A nanobody against a Roadblock/LAMTOR2 domain protein

The starting design is a 116-residue nanobody that lies along a helix near the N-terminus of its target, a Roadblock/LAMTOR2 domain-containing protein from Streptosporangiaceae. All structures and binding effects described here come from evaluating computer-built models of the interface, not from measurement.

The target sequence, possibly one domain of the full protein, is: MDLRREIHEEMLLLRGRTNEITGVLTCTVDGMLVSADLAENVDQTAALTSAVLSMSRRMTDLTRIGELEETLISATRGFTAHYAAGPKLVLTVLAVPGANLGLLRIEGRKTAAKIAAIVERE

The starting nanobody is: EVQLVESGGGLVQAGGSLRLFCAASGFTSSDDTMAWLRQAPGKRREWVALITRSDRIGYADSVKDRFTISRDNAKNTVSLQMNSLKPEDTAIYFCARLSYYGSQLWGQGTQVTVSS

A model of the two together, with the target as the first chain:
Amino acid sequence: MDLRREIHEEMLLLRGRTNEITGVLTCTVDGMLVSADLAENVDQTAALTSAVLSMSRRMTDLTRIGELEETLISATRGFTAHYAAGPKLVLTVLAVPGANLGLLRIEGRKTAAKIAAIVERE
Amino acid sequence: EVQLVESGGGLVQAGGSLRLFCAASGFTSSDDTMAWLRQAPGKRREWVALITRSDRIGYADSVKDRFTISRDNAKNTVSLQMNSLKPEDTAIYFCARLSYYGSQLWGQGTQVTVSS
Repeated sequence: MDLRREIHEEMLLLRGRTNEITGVLTCTVDGMLVSADLAENVDQTAALTSAVLSMSRRMTDLTRIGELEETLISATRGFTAHYAAGPKLVLTVLAVPGANLGLLRIEGRKTAAKIAAIVERE
Repeated sequence: EVQLVESGGGLVQAGGSLRLFCAASGFTSSDDTMAWLRQAPGKRREWVALITRSDRIGYADSVKDRFTISRDNAKNTVSLQMNSLKPEDTAIYFCARLSYYGSQLWGQGTQVTVSS
């Protein structure tokens, strides 16, 4: 079975658990797309995720707070969150304004862990 | 050539039941994740239920334990059994195919109206 299809299923199950999620995407930490359910700008979102992670790692390195696990970008019309899915992949989640961030974080981290497990089995 | 056609919508009293059907043609529905979504007037389109190609199922919290998605691969159909209907369930219900590539195929929708 194609790993990209397994990852896609986990992302769709995450999206189906809440109507506050507007898009999901998994890419490598270098910005290479793996799978997505996102209407537009899929490749740009993957590439920008790599840039966000790079700058975030510089911050965690400078402040000595350890390995980057997640990010949250909060804006007037929504949120973008990134959850580490093992050392090589990242799950990006887009959500509506006013989303339940606690639930989003719990479910996002669970899904990222499942994605990491899929890759580790192979 | 490739299409989804919904049926089974109608008017029903609160507390009642309806069963929606989605007929797929031009492709094998068991090869993809299939979903039901709905849109009430003036609201965003929302997820209701999905069934993956490996038969894993997800439900929106608002319909969990009241709605059941199922698939009949012999008939190439997906169904949504809706029980204990509430006025809040009033919407146009759409069947969708969610391609692994990120593209979506939609049906025309079927109206469900729940009166109090």

Residues are numbered sequentially along each chain, not by an antibody scheme. The nanobody's CDR3 meets target R4, R5 and H8 at one end of the helix, while framework E46 and W47 reach the loop at target N19 beyond the other. In between, the binder's T33, L50 and L98 rest against target L12 and L13, and CDR2 faces the acidic target pair E9 and E10. Each candidate is compared with the parent sequence, the best design up to that point.

The first candidate carries Q104R in CDR3, where the glutamine only grazes target D37. Predicted affinity increases, and the mutation is kept. The arginine forms a salt bridge with D37, which probably outweighs its closeness to the positive target R15.

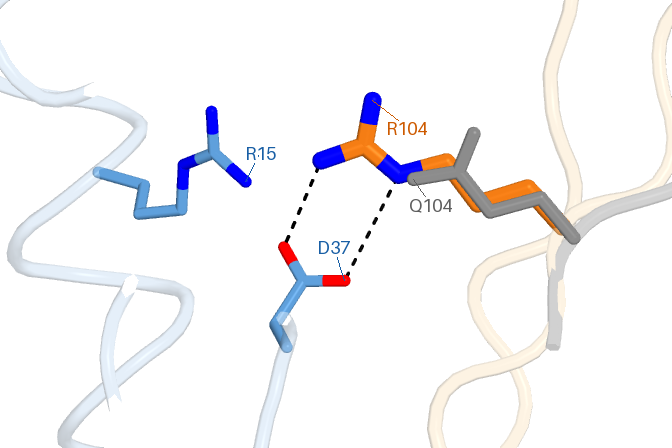
Q104R beside target R15 and D37, with the old side chain in gray, the new one in orange and target residues in blue. Dashes in these pictures mark polar contacts in a single prediction; the description keeps to bonds found in a majority of the models.

G58W and Y59D are made together in CDR2, where the glycine brushes target L13 and the tyrosine brushes target G16 and R17. The pair is predicted to be strongly deleterious. No reliable binding geometry emerges. Tryptophan may be too large to sit against the helix, but its effect cannot be separated from that of the aspartate.

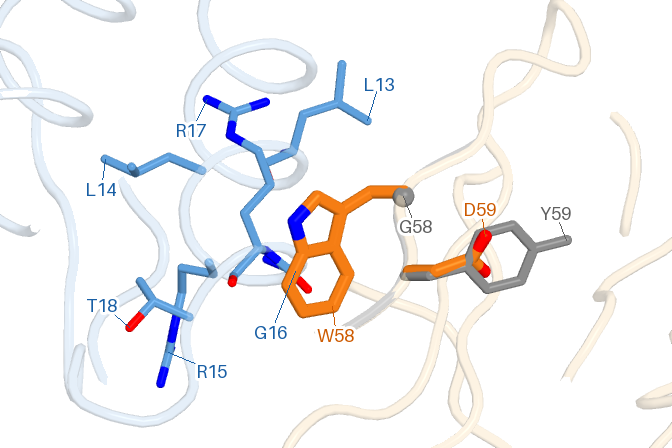
G58W and Y59D laid onto the parent's pose, beside target L13 through T18.

T52R replaces a CDR2 threonine that hydrogen-bonds to target E9 and lies against both E9 and L13. This candidate is predicted to bind far worse, and its placement becomes uncertain. Although arginine complements the nearby acids in charge, the space probably suits only a short side chain.

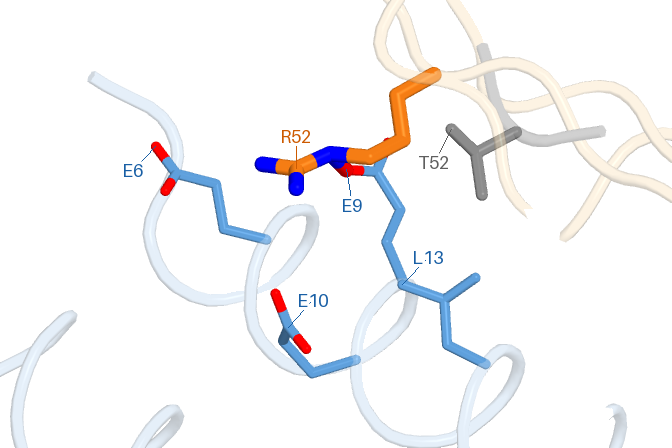
T52R with target E6, E9, E10 and L13.

In CDR1, T33N changes a residue resting on target L12. The mutation is predicted to be beneficial and joins the parent sequence. Asparagine keeps the L12 contact, and binder S54 gains a backbone hydrogen bond to target E9, so the benefit may come from a small adjustment of the neighboring loop.

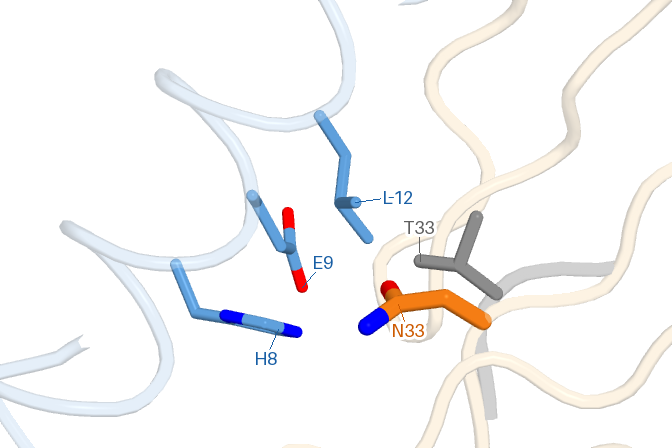
T33N with target H8, E9 and L12.

The next candidate, R56W, alters a CDR2 arginine that forms a salt bridge with target E10, leans on target L13 and lies near the like-charged target K114. Predicted affinity falls sharply. The model finds no dependable arrangement, perhaps because a bulky ring fits poorly beside the acidic patch.

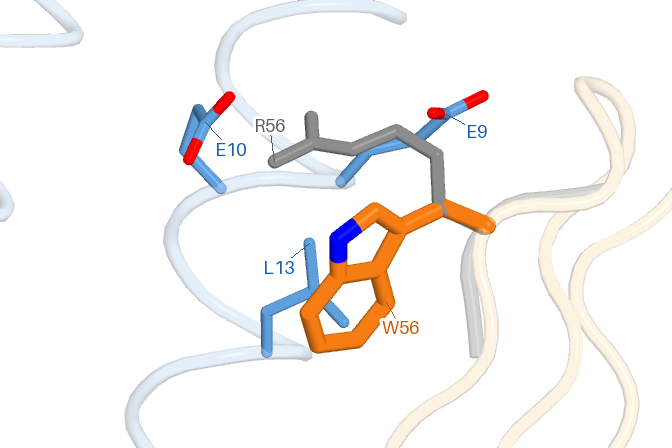
R56W laid onto the parent's pose, with target E9, E10 and L13.

R56I puts a smaller, branched hydrophobic residue in place of the same salt-bridging arginine. It is predicted to bind much worse. Isoleucine still touches target L13, but the bridge is gone, as is the hydrogen bond from binder T52 to target E9. A nonpolar group may disturb the polar network here.

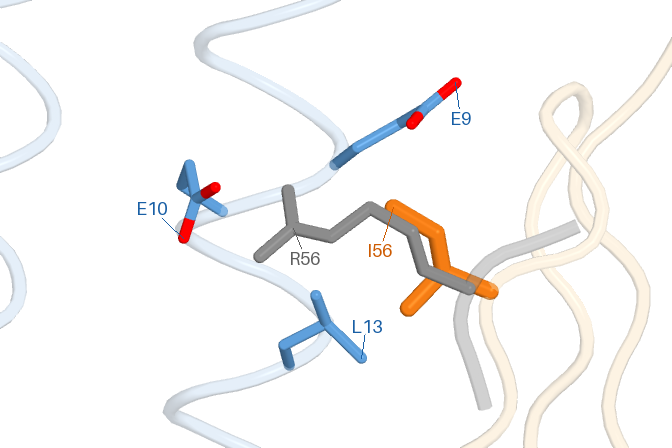
R56I with target E9, E10 and L13.

R56S trades that arginine, with its reach to target E10 and L13, for a short polar residue. The change is predicted to be roughly neutral, and the parent sequence stands. Serine retains the L13 contact, while the salt bridge and binder S54's backbone bond to target E9 disappear. The bridge therefore seems dispensable in this parent, suggesting that tryptophan and isoleucine suffer from their shape or hydrophobicity more than from the missing charge.

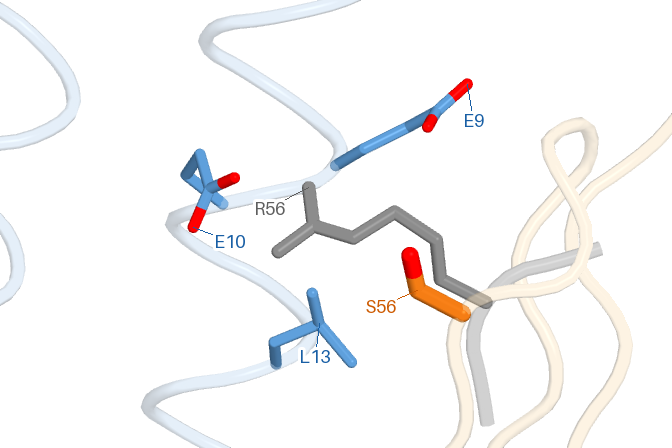
R56S with target E9, E10 and L13.

R53Y changes a CDR2 arginine that sits close to another positive residue, target R5. The candidate is predicted to bind better and becomes the parent sequence. Tyrosine lies against target R5 and E9, plausibly replacing repulsion with useful surface contact. Elsewhere in the binder, D31 gains a backbone hydrogen bond to R5 and R56 gains a salt bridge to E9, though S54 gives up its backbone bond to E9.

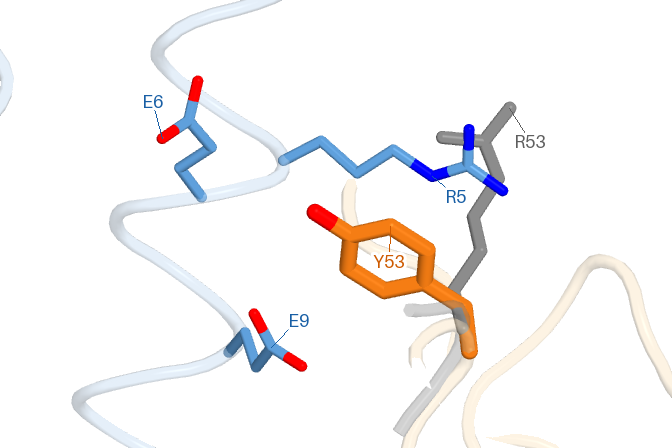
R53Y with target R5, E6 and E9.

R56M is tried in this parent, where the arginine pairs with both target E9 and E10 and still touches L13. Predicted affinity decreases greatly. Methionine holds only the L13 contact, and new backbone hydrogen bonds from binder Y100 and G102 to the strand at target S35 and A36 do not compensate. Again the position appears to prefer a polar side chain.

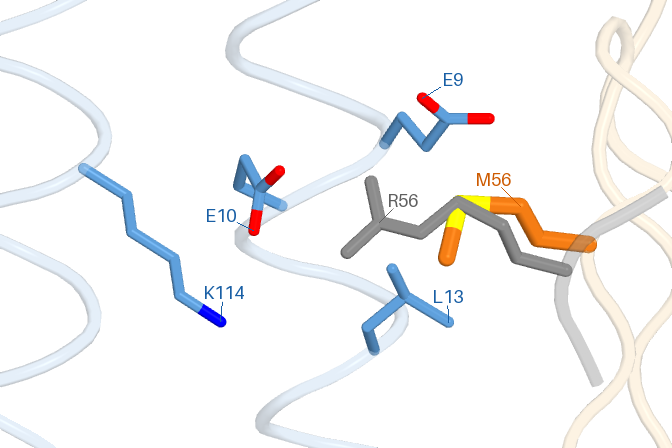
R56M with target E9, E10, L13 and K114.

S54D replaces a CDR2 serine that hydrogen-bonds to target E9. The mutation is predicted to be highly deleterious. It sets one carboxylate beside another, and the repulsion likely displaces the loop, since binder T52 loses its hold on E9 and binder R56 leaves target L13.

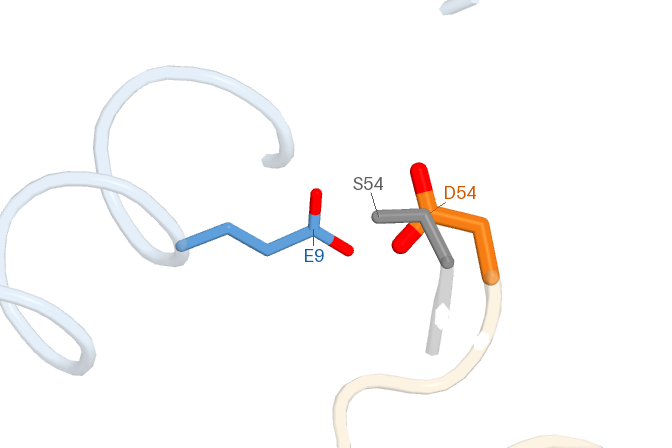
S54D beside target E9.

D31N neutralizes a CDR1 aspartate that has a backbone hydrogen bond to target R5. The candidate is predicted to bind worse. That bond survives, so the contacts do not explain the decline, although weaker long-range attraction to the arginine is a possibility.

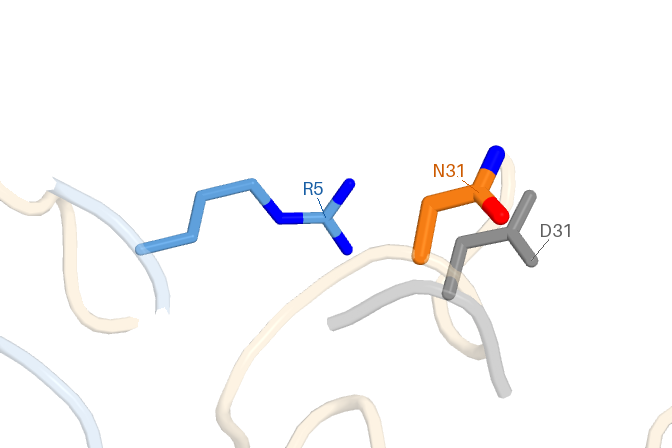
D31N beside target R5.

T52P returns to the threonine that sits against target E9 and L13. Predicted affinity drops steeply, and the complex has no well-defined arrangement. Proline lacks the hydroxyl that can bond to E9 and also constrains the backbone. Together with the arginine result, this suggests a need for a side chain that is both small and polar.

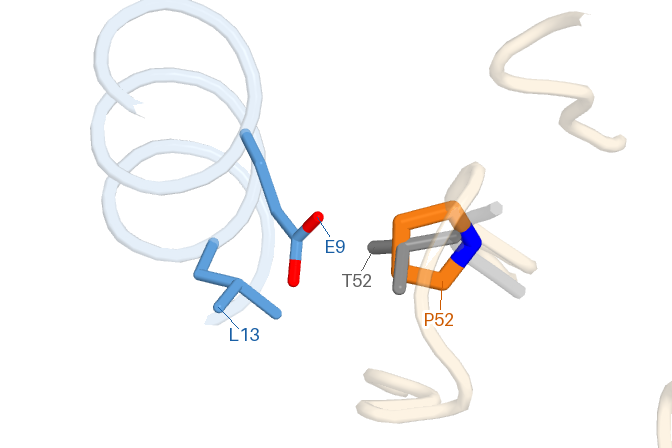
T52P with target E9 and L13.

I57G removes a CDR2 side chain at a position only marginally in contact with target L13. This is predicted to be strongly deleterious. The marginal contact persists, and binder Y100 shifts off target R4 while gaining hydrogen bonds to target R5, S35 and A36. These changes offer no clear explanation, but isoleucine may support a loop shape that glycine leaves too flexible.

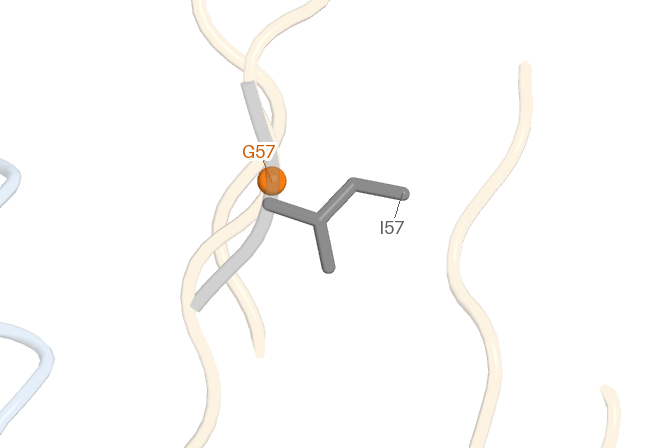
The site of I57G, with no target residue close enough to be drawn.

Y100F removes the hydroxyl from a CDR3 tyrosine that hydrogen-bonds to target D2 and nestles among target D2, R4, R5 and H8. Predicted affinity is about unchanged, and the tyrosine is retained. Phenylalanine loses D2 but keeps the other contacts, and binder Y101 now touches R5. The ring seems to matter more than the hydroxyl.

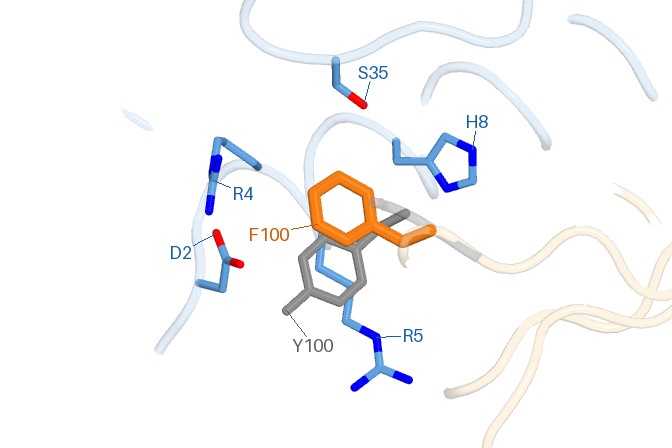
Y100F with target D2, R4, R5, H8 and S35.

Y53N and R104L together replace the tyrosine lying on target R5 and E9 and the arginine paired with target D37. The candidate is predicted to bind far worse, with no trustworthy placement on the target. Both positions were favorably changed earlier, so losing the ring and the salt bridge may each contribute, in unknown shares.

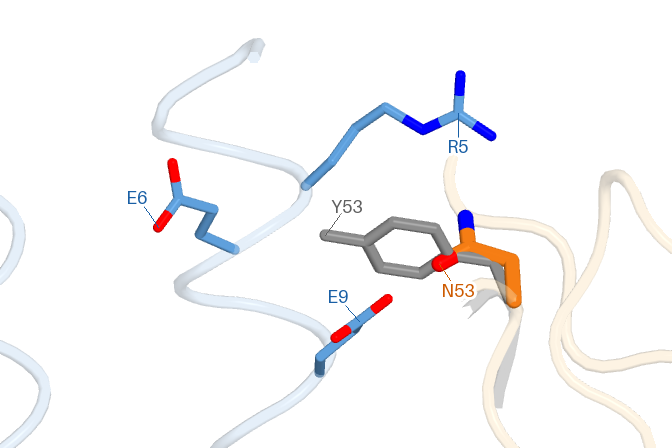
Y53N, one of the two mutations, with target R5, E6 and E9.

G58A and L98P combine a change at the CDR2 glycine, which has no consistent target contact in this parent, with one at a CDR3 leucine touching target L12. The pair is predicted to be beneficial and is carried forward. Alanine reaches target G16, and proline preserves the L12 contact. Binder Y100 gains backbone hydrogen bonds to target S35 and A36, and binder Y101 bonds to target R4. A methyl group may fit snugly over G16 while proline steadies CDR3, but neither mutation is tested alone.

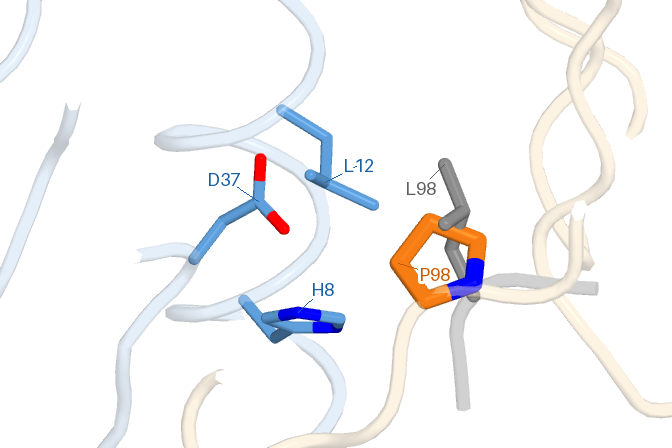
L98P, one of the two mutations, with target H8, L12 and D37.

This candidate is the best overall. With T33N, R53Y, G58A, L98P and Q104R, it has a confidently modelled interface and is predicted to bind far better than the starting design.

Its sequence is: EVQLVESGGGLVQAGGSLRLFCAASGFTSSDDNMAWLRQAPGKRREWVALITYSDRIAYADSVKDRFTISRDNAKNTVSLQMNSLKPEDTAIYFCARPSYYGSRLWGQGTQVTVSS

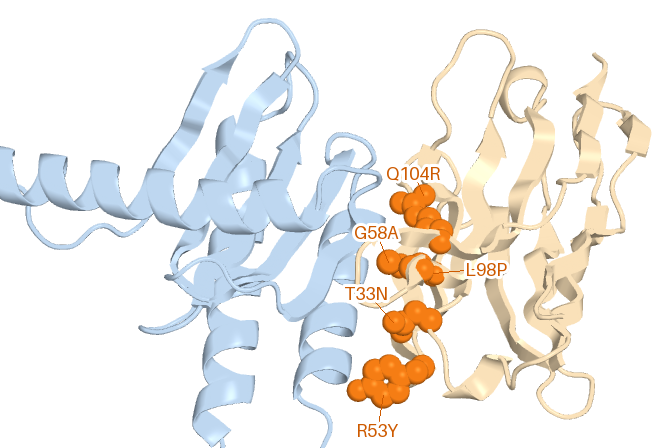
The final complex, with the target in pale blue, the binder in pale orange and side chains that differ from the start as orange spheres.

For this target, the predictions favor a binder that covers the helix's L12 and L13, here with N33, W47, L50 and P98, and meets its acidic E9 and E10 with polar CDR2 residues. Binder positions 52 and 54 do best with small hydroxyl side chains, and position 56 takes arginine or, in the one parent tested, serine. Aromatic rings at binder 53 and 100 suit the surface around target R5, and arginine at 104 complements target D37. The predictions also favor keeping binder D31 and I57, and pairing a small alanine at 58 with proline at 98. They disfavor negative charge beside target E9, positive charge beside target R5, arginine or proline at binder 52, hydrophobic residues at 56, and tryptophan at 58 combined with aspartate at 59.